Side-chain replacements in a minibinder against a Streptomyces protein

The binder covers a surface that combines two neighbouring tryptophans, several acidic side chains and two loops. It belongs to a peptidoglycan binding-like domain-containing protein from Streptomyces. Every structure here is predicted, and every binding outcome is computed rather than measured.

Target sequence: MNIRKPLARLGFVTASVTLAVTAWAAPAQAHPWASWIGYGQPNDSHGVVCFQDLFNDLWWKTGYHPIAEDRIFGPDTDGAIRAFQQWKGLRPDGIVGPATGTALLDETRDNWQGCDYYIPSY

Starting 63-residue minibinder: DEMEKKADLYYRVAGSKASAEKRRRTLLKMARFQYGAQGMSEEDIRKKADEFFAKYEKKYLGQ

On the binder's first helix, K6 meets target W59 and W60, while L9 and V13 rest against target P66. On its second helix, T26, K29, M30 and F33 surround target W60, K22 and K29 pair with target aspartates, and R25 hydrogen-bonds to target N111. Each trial makes a replacement in the incumbent, the best design so far, and is judged against it.

Q: Is K22H harmful or helpful?

A: Very harmful, by prediction. Binder K22 forms a salt bridge with target D53, hydrogen-bonds to its backbone and lies against target N111. With histidine, the binder has no reliable placement. A shorter, mostly uncharged side chain probably cannot maintain the pairing.

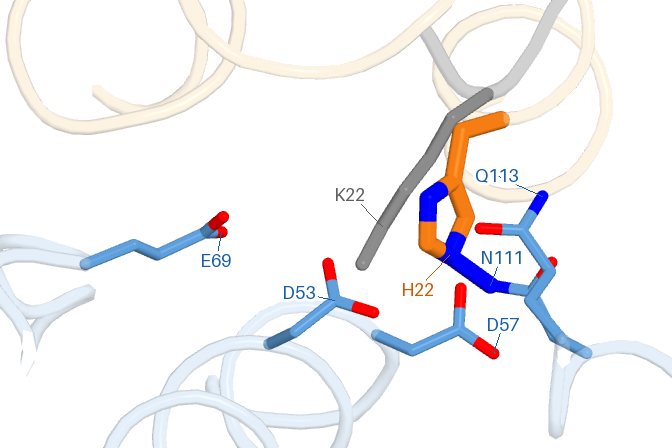
K22H near target D53, D57, E69, N111 and Q113, with the old side chain gray, the new one orange and target residues blue. These views use one predicted model apiece and draw its polar contacts as dashes; a bond that most other predictions lack is treated as absent in the text.

Q: Is it true that the K17A variant binds more poorly than the incumbent?

A: No, predicted binding is comparable. In the binder's loop, K17 has no steady contact, while alanine rests against target E69 without evident benefit. The incumbent stays.

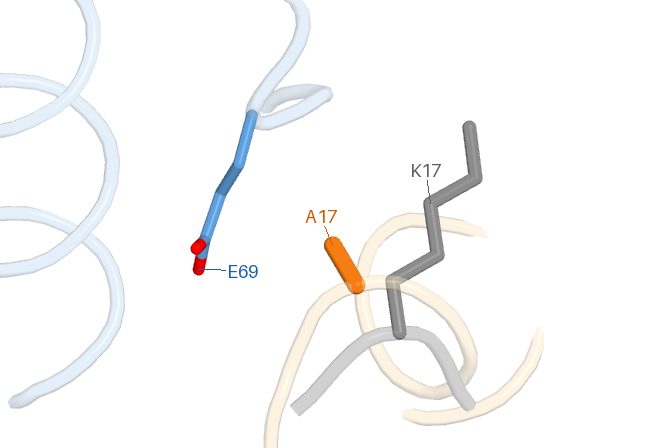
K17A beside target E69.

Q: Is K22N expected to increase affinity?

A: No, a decrease is expected. Asparagine is polar, but lacks the reach and charge that lysine brings to target D53, which may explain why no dependable complex emerges.

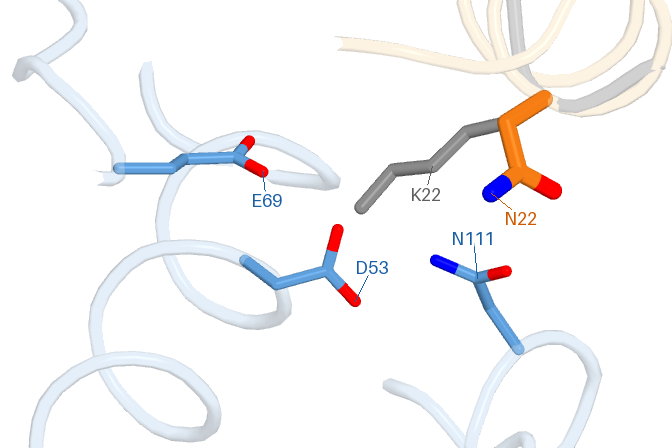
K22N laid onto the incumbent's pose, with target D53, E69 and N111.

Q: Does A14H retain, exceed or fall short of the incumbent's binding?

A: It is predicted to fall far short. A14, on the binder's first helix, only grazes target N56, I67 and E69. Histidine leaves the binding arrangement uncertain, perhaps because there is no room for a ring.

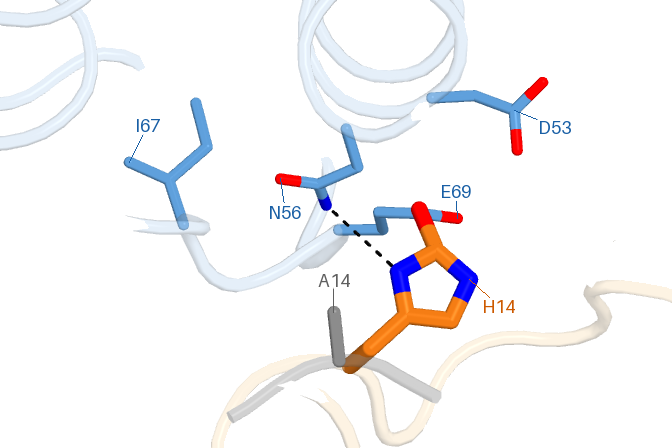
A14H among target D53, N56, I67 and E69.

Q: Does M30L harm or help?

A: It helps, according to the prediction. Both side chains lie against target W60, so the contacts alone do not explain the gain. The less flexible leucine may fit the ring better. M30L is carried forward.

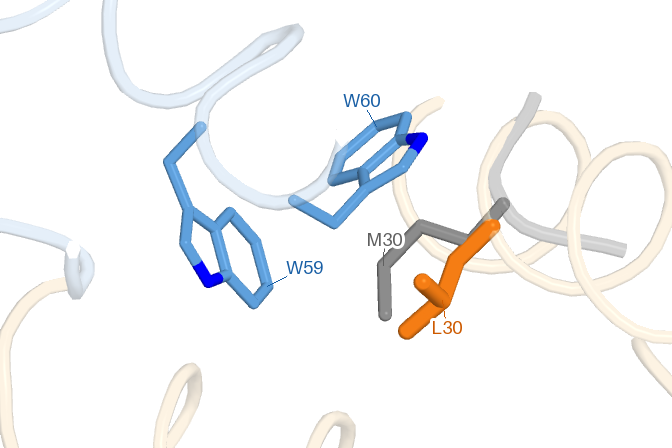
M30L beside target W59 and W60.

Q: Would a colleague be justified in thinking that K6M weakens binding?

A: No, computed binding is about the same. Binder K6 touches target W60 in this incumbent, and methionine touches both W59 and W60. Either long side chain seems able to offer the rings a nonpolar surface. K6 stays.

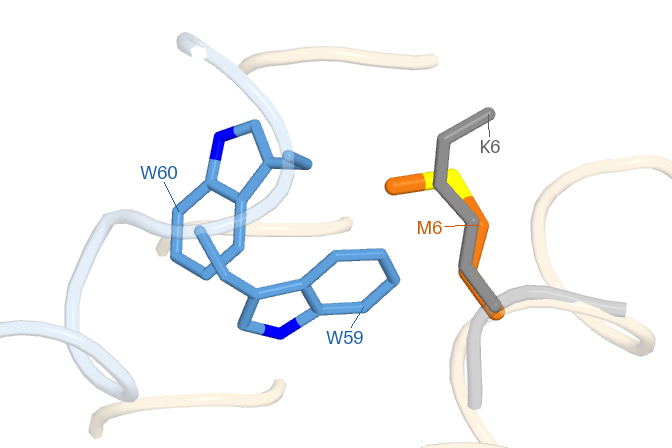
K6M with target W59 and W60.

Q: Should L30K be expected to raise affinity?

A: No, a large drop is expected. Leucine's contact with target W60 gives way to a complex that cannot be modelled with confidence. Burying a charge at this nonpolar contact is probably costly.

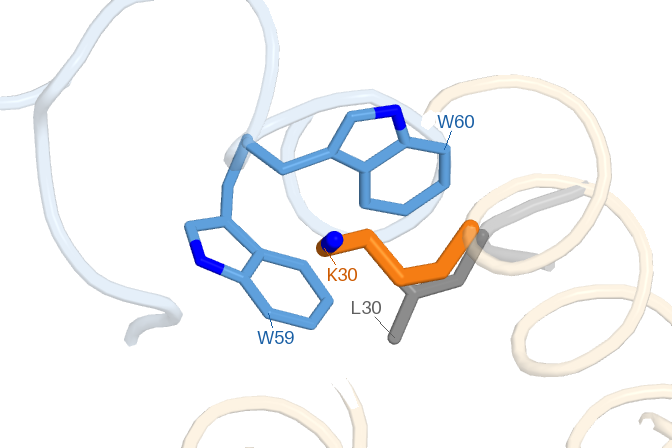
L30K laid onto the incumbent's pose, with target W59 and W60.

Q: Does L30F match, surpass or trail the incumbent?

A: It trails far behind in predicted binding, and the binder finds no convincing position. Phenylalanine is hydrophobic, like leucine, but its broad ring may not fit beside target W60.

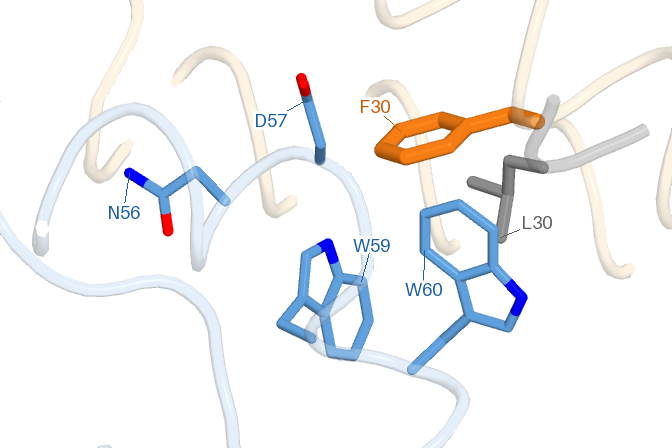
L30F near target N56, D57, W59 and W60.

Q: Is V13N helpful or harmful?

A: Harmful, the prediction suggests. Binder V13 lies against target P66 and I67, whereas asparagine keeps only P66. A polar amide is probably a poorer partner for this nonpolar stretch of loop.

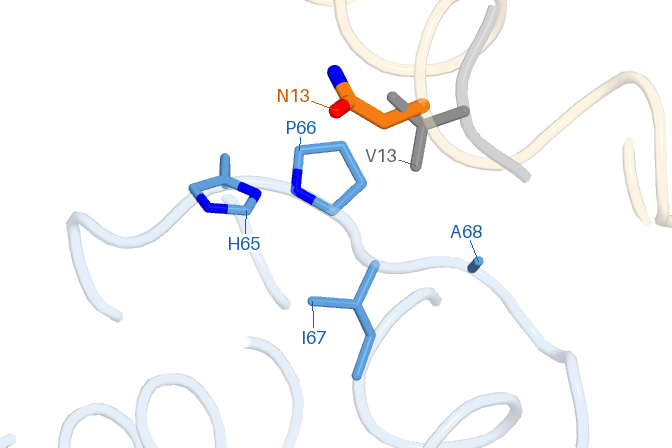
V13N beside target H65, P66, I67 and A68.

Q: Is it true that L9Y weakens binding?

A: Yes, weaker binding is predicted. Binder L9 touches target P66, and tyrosine keeps that contact while adding target H65. The contacts do not explain the decline, but touching more of the target is evidently no guarantee of improvement.

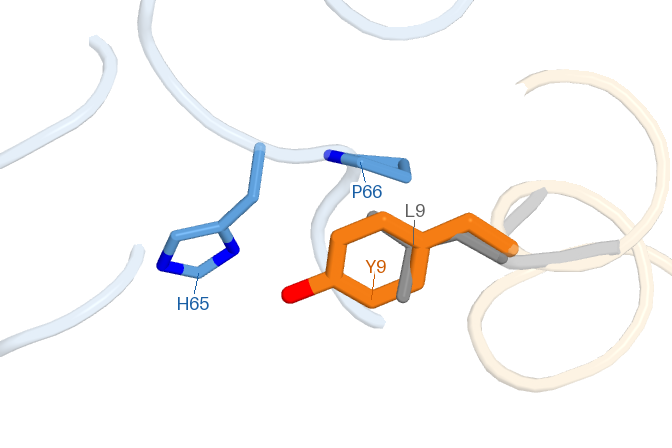
L9Y with target H65 and P66.

Q: Is higher affinity expected from T26F?

A: No, lower affinity is expected. Binder T26 rests on target W60. Phenylalanine also reaches target N56 and W59, and binder K22 gains packing against target D53. The bulk may carry a cost in fit that outweighs these additions.

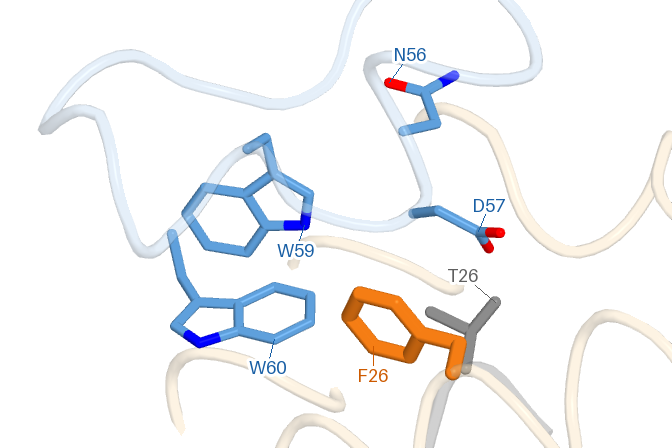
T26F among target N56, D57, W59 and W60.

Q: Does F33R retain, exceed or fall short of the incumbent's binding?

A: It falls far short in the computation. Binder F33 helps cover target W60, and arginine yields no trustworthy arrangement. Losing an aromatic partner for the tryptophan, or placing positive charge near target K61, could be responsible.

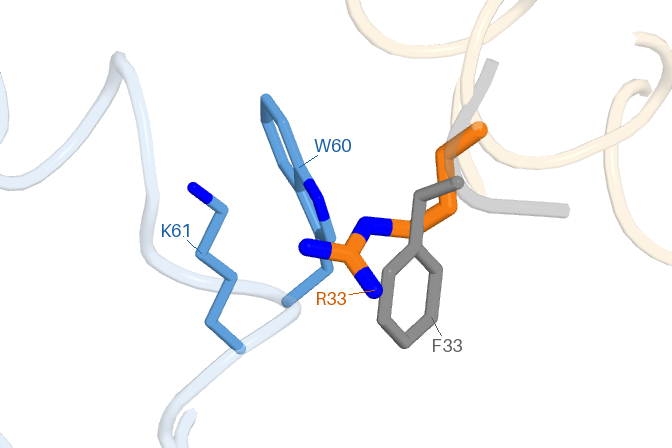
F33R beside target W60 and K61.

Q: Does K22I help or harm?

A: It is predicted to do great harm. Here binder K22 bonds to target D53 and lies along D57 and N111, while isoleucine leaves the binder's position unresolved. Like histidine and asparagine, it lacks the long, positively charged side chain that this acidic patch seems to need.

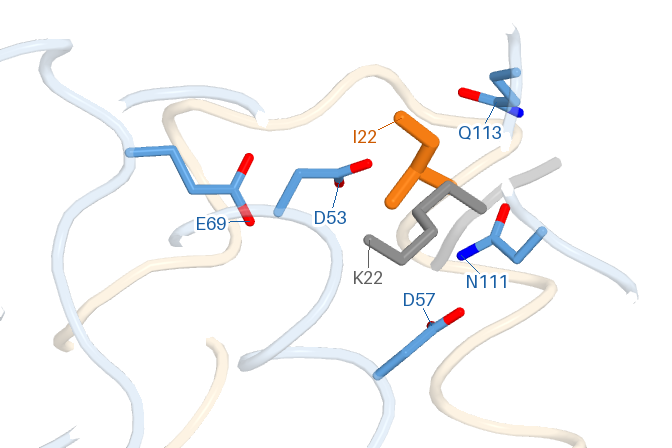
K22I near target D53, D57, E69, N111 and Q113.

Q: Would a colleague be justified in thinking that R25K weakens binding?

A: No, much stronger binding is predicted. Arginine's hydrogen bond to target N111 becomes a packing contact with lysine. Elsewhere, binder Y10 now meets target N56, and binder A14 and K17 settle against target E69. The slimmer lysine may let the whole binder seat more closely. R25K is kept, making the incumbent M30L+R25K.

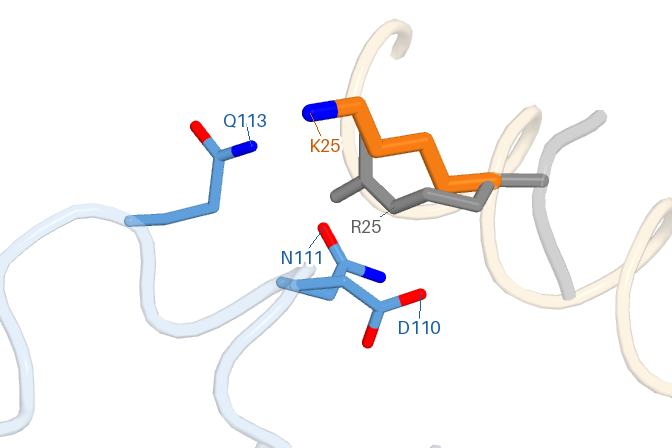
R25K with target D110, N111 and Q113.

Q: Is K17A expected to increase the affinity of this incumbent?

A: Yes, an increase is expected. Binder K17 now lies against target E69, whereas alanine only brushes target V49 and E69. Binder A14 gains a backbone-to-backbone hydrogen bond with target E69, and binder S19 hydrogen-bonds to target Q113. The same replacement is neutral in the starting design, so trimming the lysine may matter only once it meets the target. The incumbent becomes M30L+R25K+K17A.

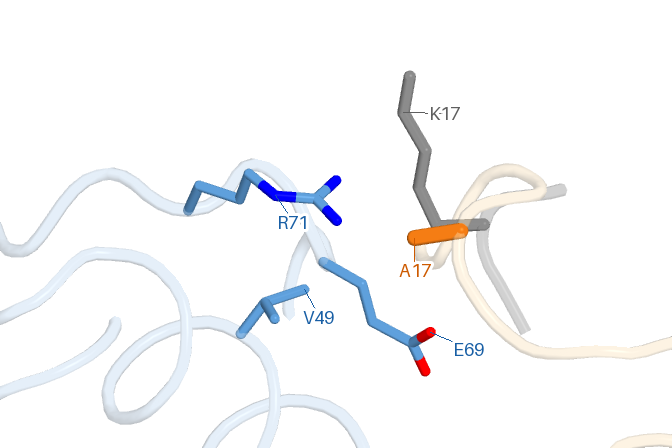
K17A near target V49, E69 and R71.

Q: Does T26K match, surpass or trail the incumbent?

A: Its predicted binding trails by a wide margin. Binder T26 now hydrogen-bonds to target D57 and N111 while touching W60. Lysine instead forms salt bridges with target D53 and D57, but hydrogen bonds from binder A14, S19 and the K22 backbone disappear. The longer side chain probably makes its new bonds by shifting the binder.

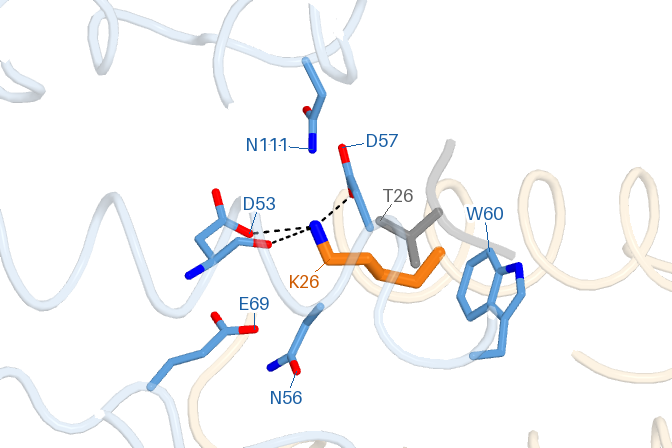
T26K among target D53, N56, D57, W60, E69 and N111.

Q: Is K6Q harmful or helpful?

A: Very harmful, as modelled. Binder K6 lies across target W59 and W60, and glutamine trades this for a hydrogen bond to W59. Binder Y10 moves from target N56 to P66, and although other contacts form, binder A14 and S19 lose their hydrogen bonds. Given the earlier tolerance of methionine, nonpolar length seems more important here than charge.

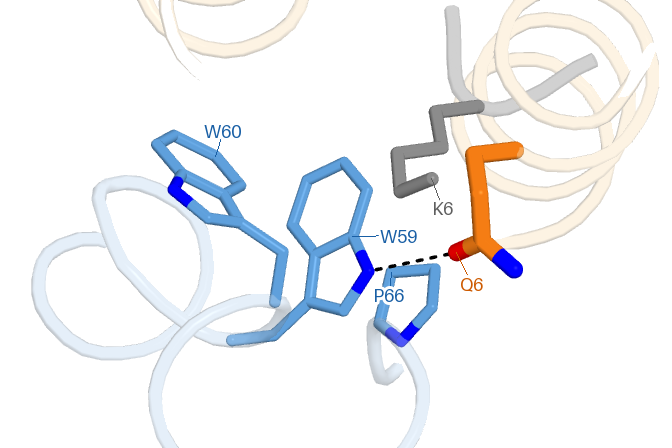
K6Q beside target W59, W60 and P66.

Q: Is it true that the L30I variant binds more poorly than the incumbent?

A: Yes, far more poorly, by prediction. Both isomers touch target W60. Binder L9 and K22 gain contacts, but binder Y10 leaves target N56, and binder A14 loses its packing and backbone bond with target E69. Branching next to the backbone may change how the helix sits, with effects across the interface. L30 stays.

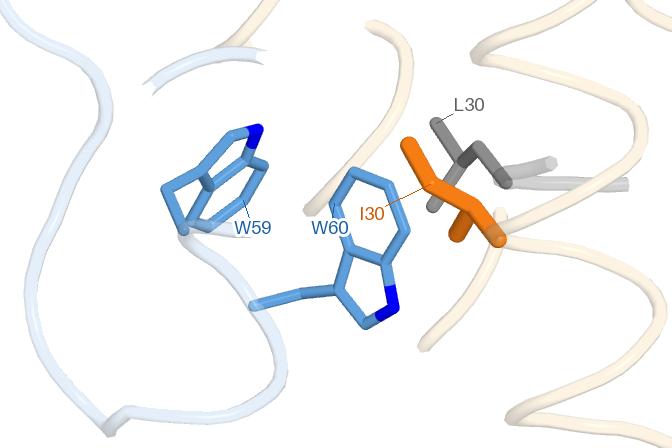
L30I with target W59 and W60.

The best design overall is M30L+R25K+K17A. It has a confidently modelled interface and is predicted to bind far better than the start.

Final sequence: DEMEKKADLYYRVAGSAASAEKRRKTLLKLARFQYGAQGMSEEDIRKKADEFFAKYEKKYLGQ

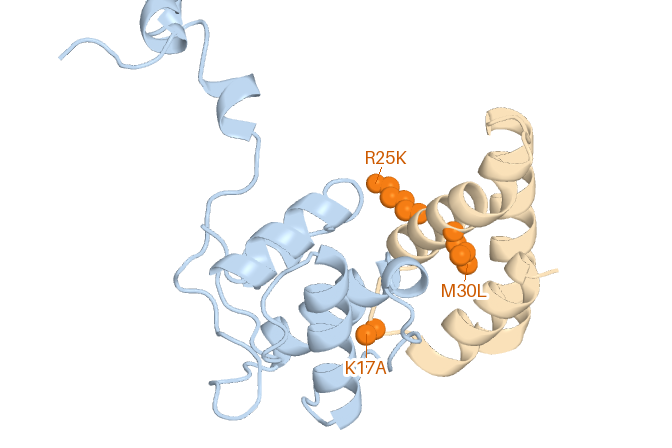
The final complex, with the target pale blue, the binder pale orange and the side chains of M30L+R25K+K17A as orange spheres.

Around target W59 and W60, the predictions favor a closely fitted nonpolar cover: a long side chain such as lysine at binder position 6, phenylalanine at 33 and leucine at 30. Shape seems decisive at 30, where methionine does less well and isoleucine and phenylalanine, like the charged lysine, do far worse. Against target P66 and I67, binder L9 and V13 are preferred to tyrosine and asparagine, respectively.

Facing target D53, D57 and N111, the predictions favor lysine at binder positions 22 and 25 and a small, hydrogen-bonding threonine at 26. Binder K29 pairs with target D57 and D110, though no trial tests it. Near target E69, they favor alanine at binder position 14 and, with L30 and K25 present, at 17. They argue against removing the charge at 22, adding bulk at 14 or 26, and accepting a new local contact at the expense of hydrogen bonds elsewhere.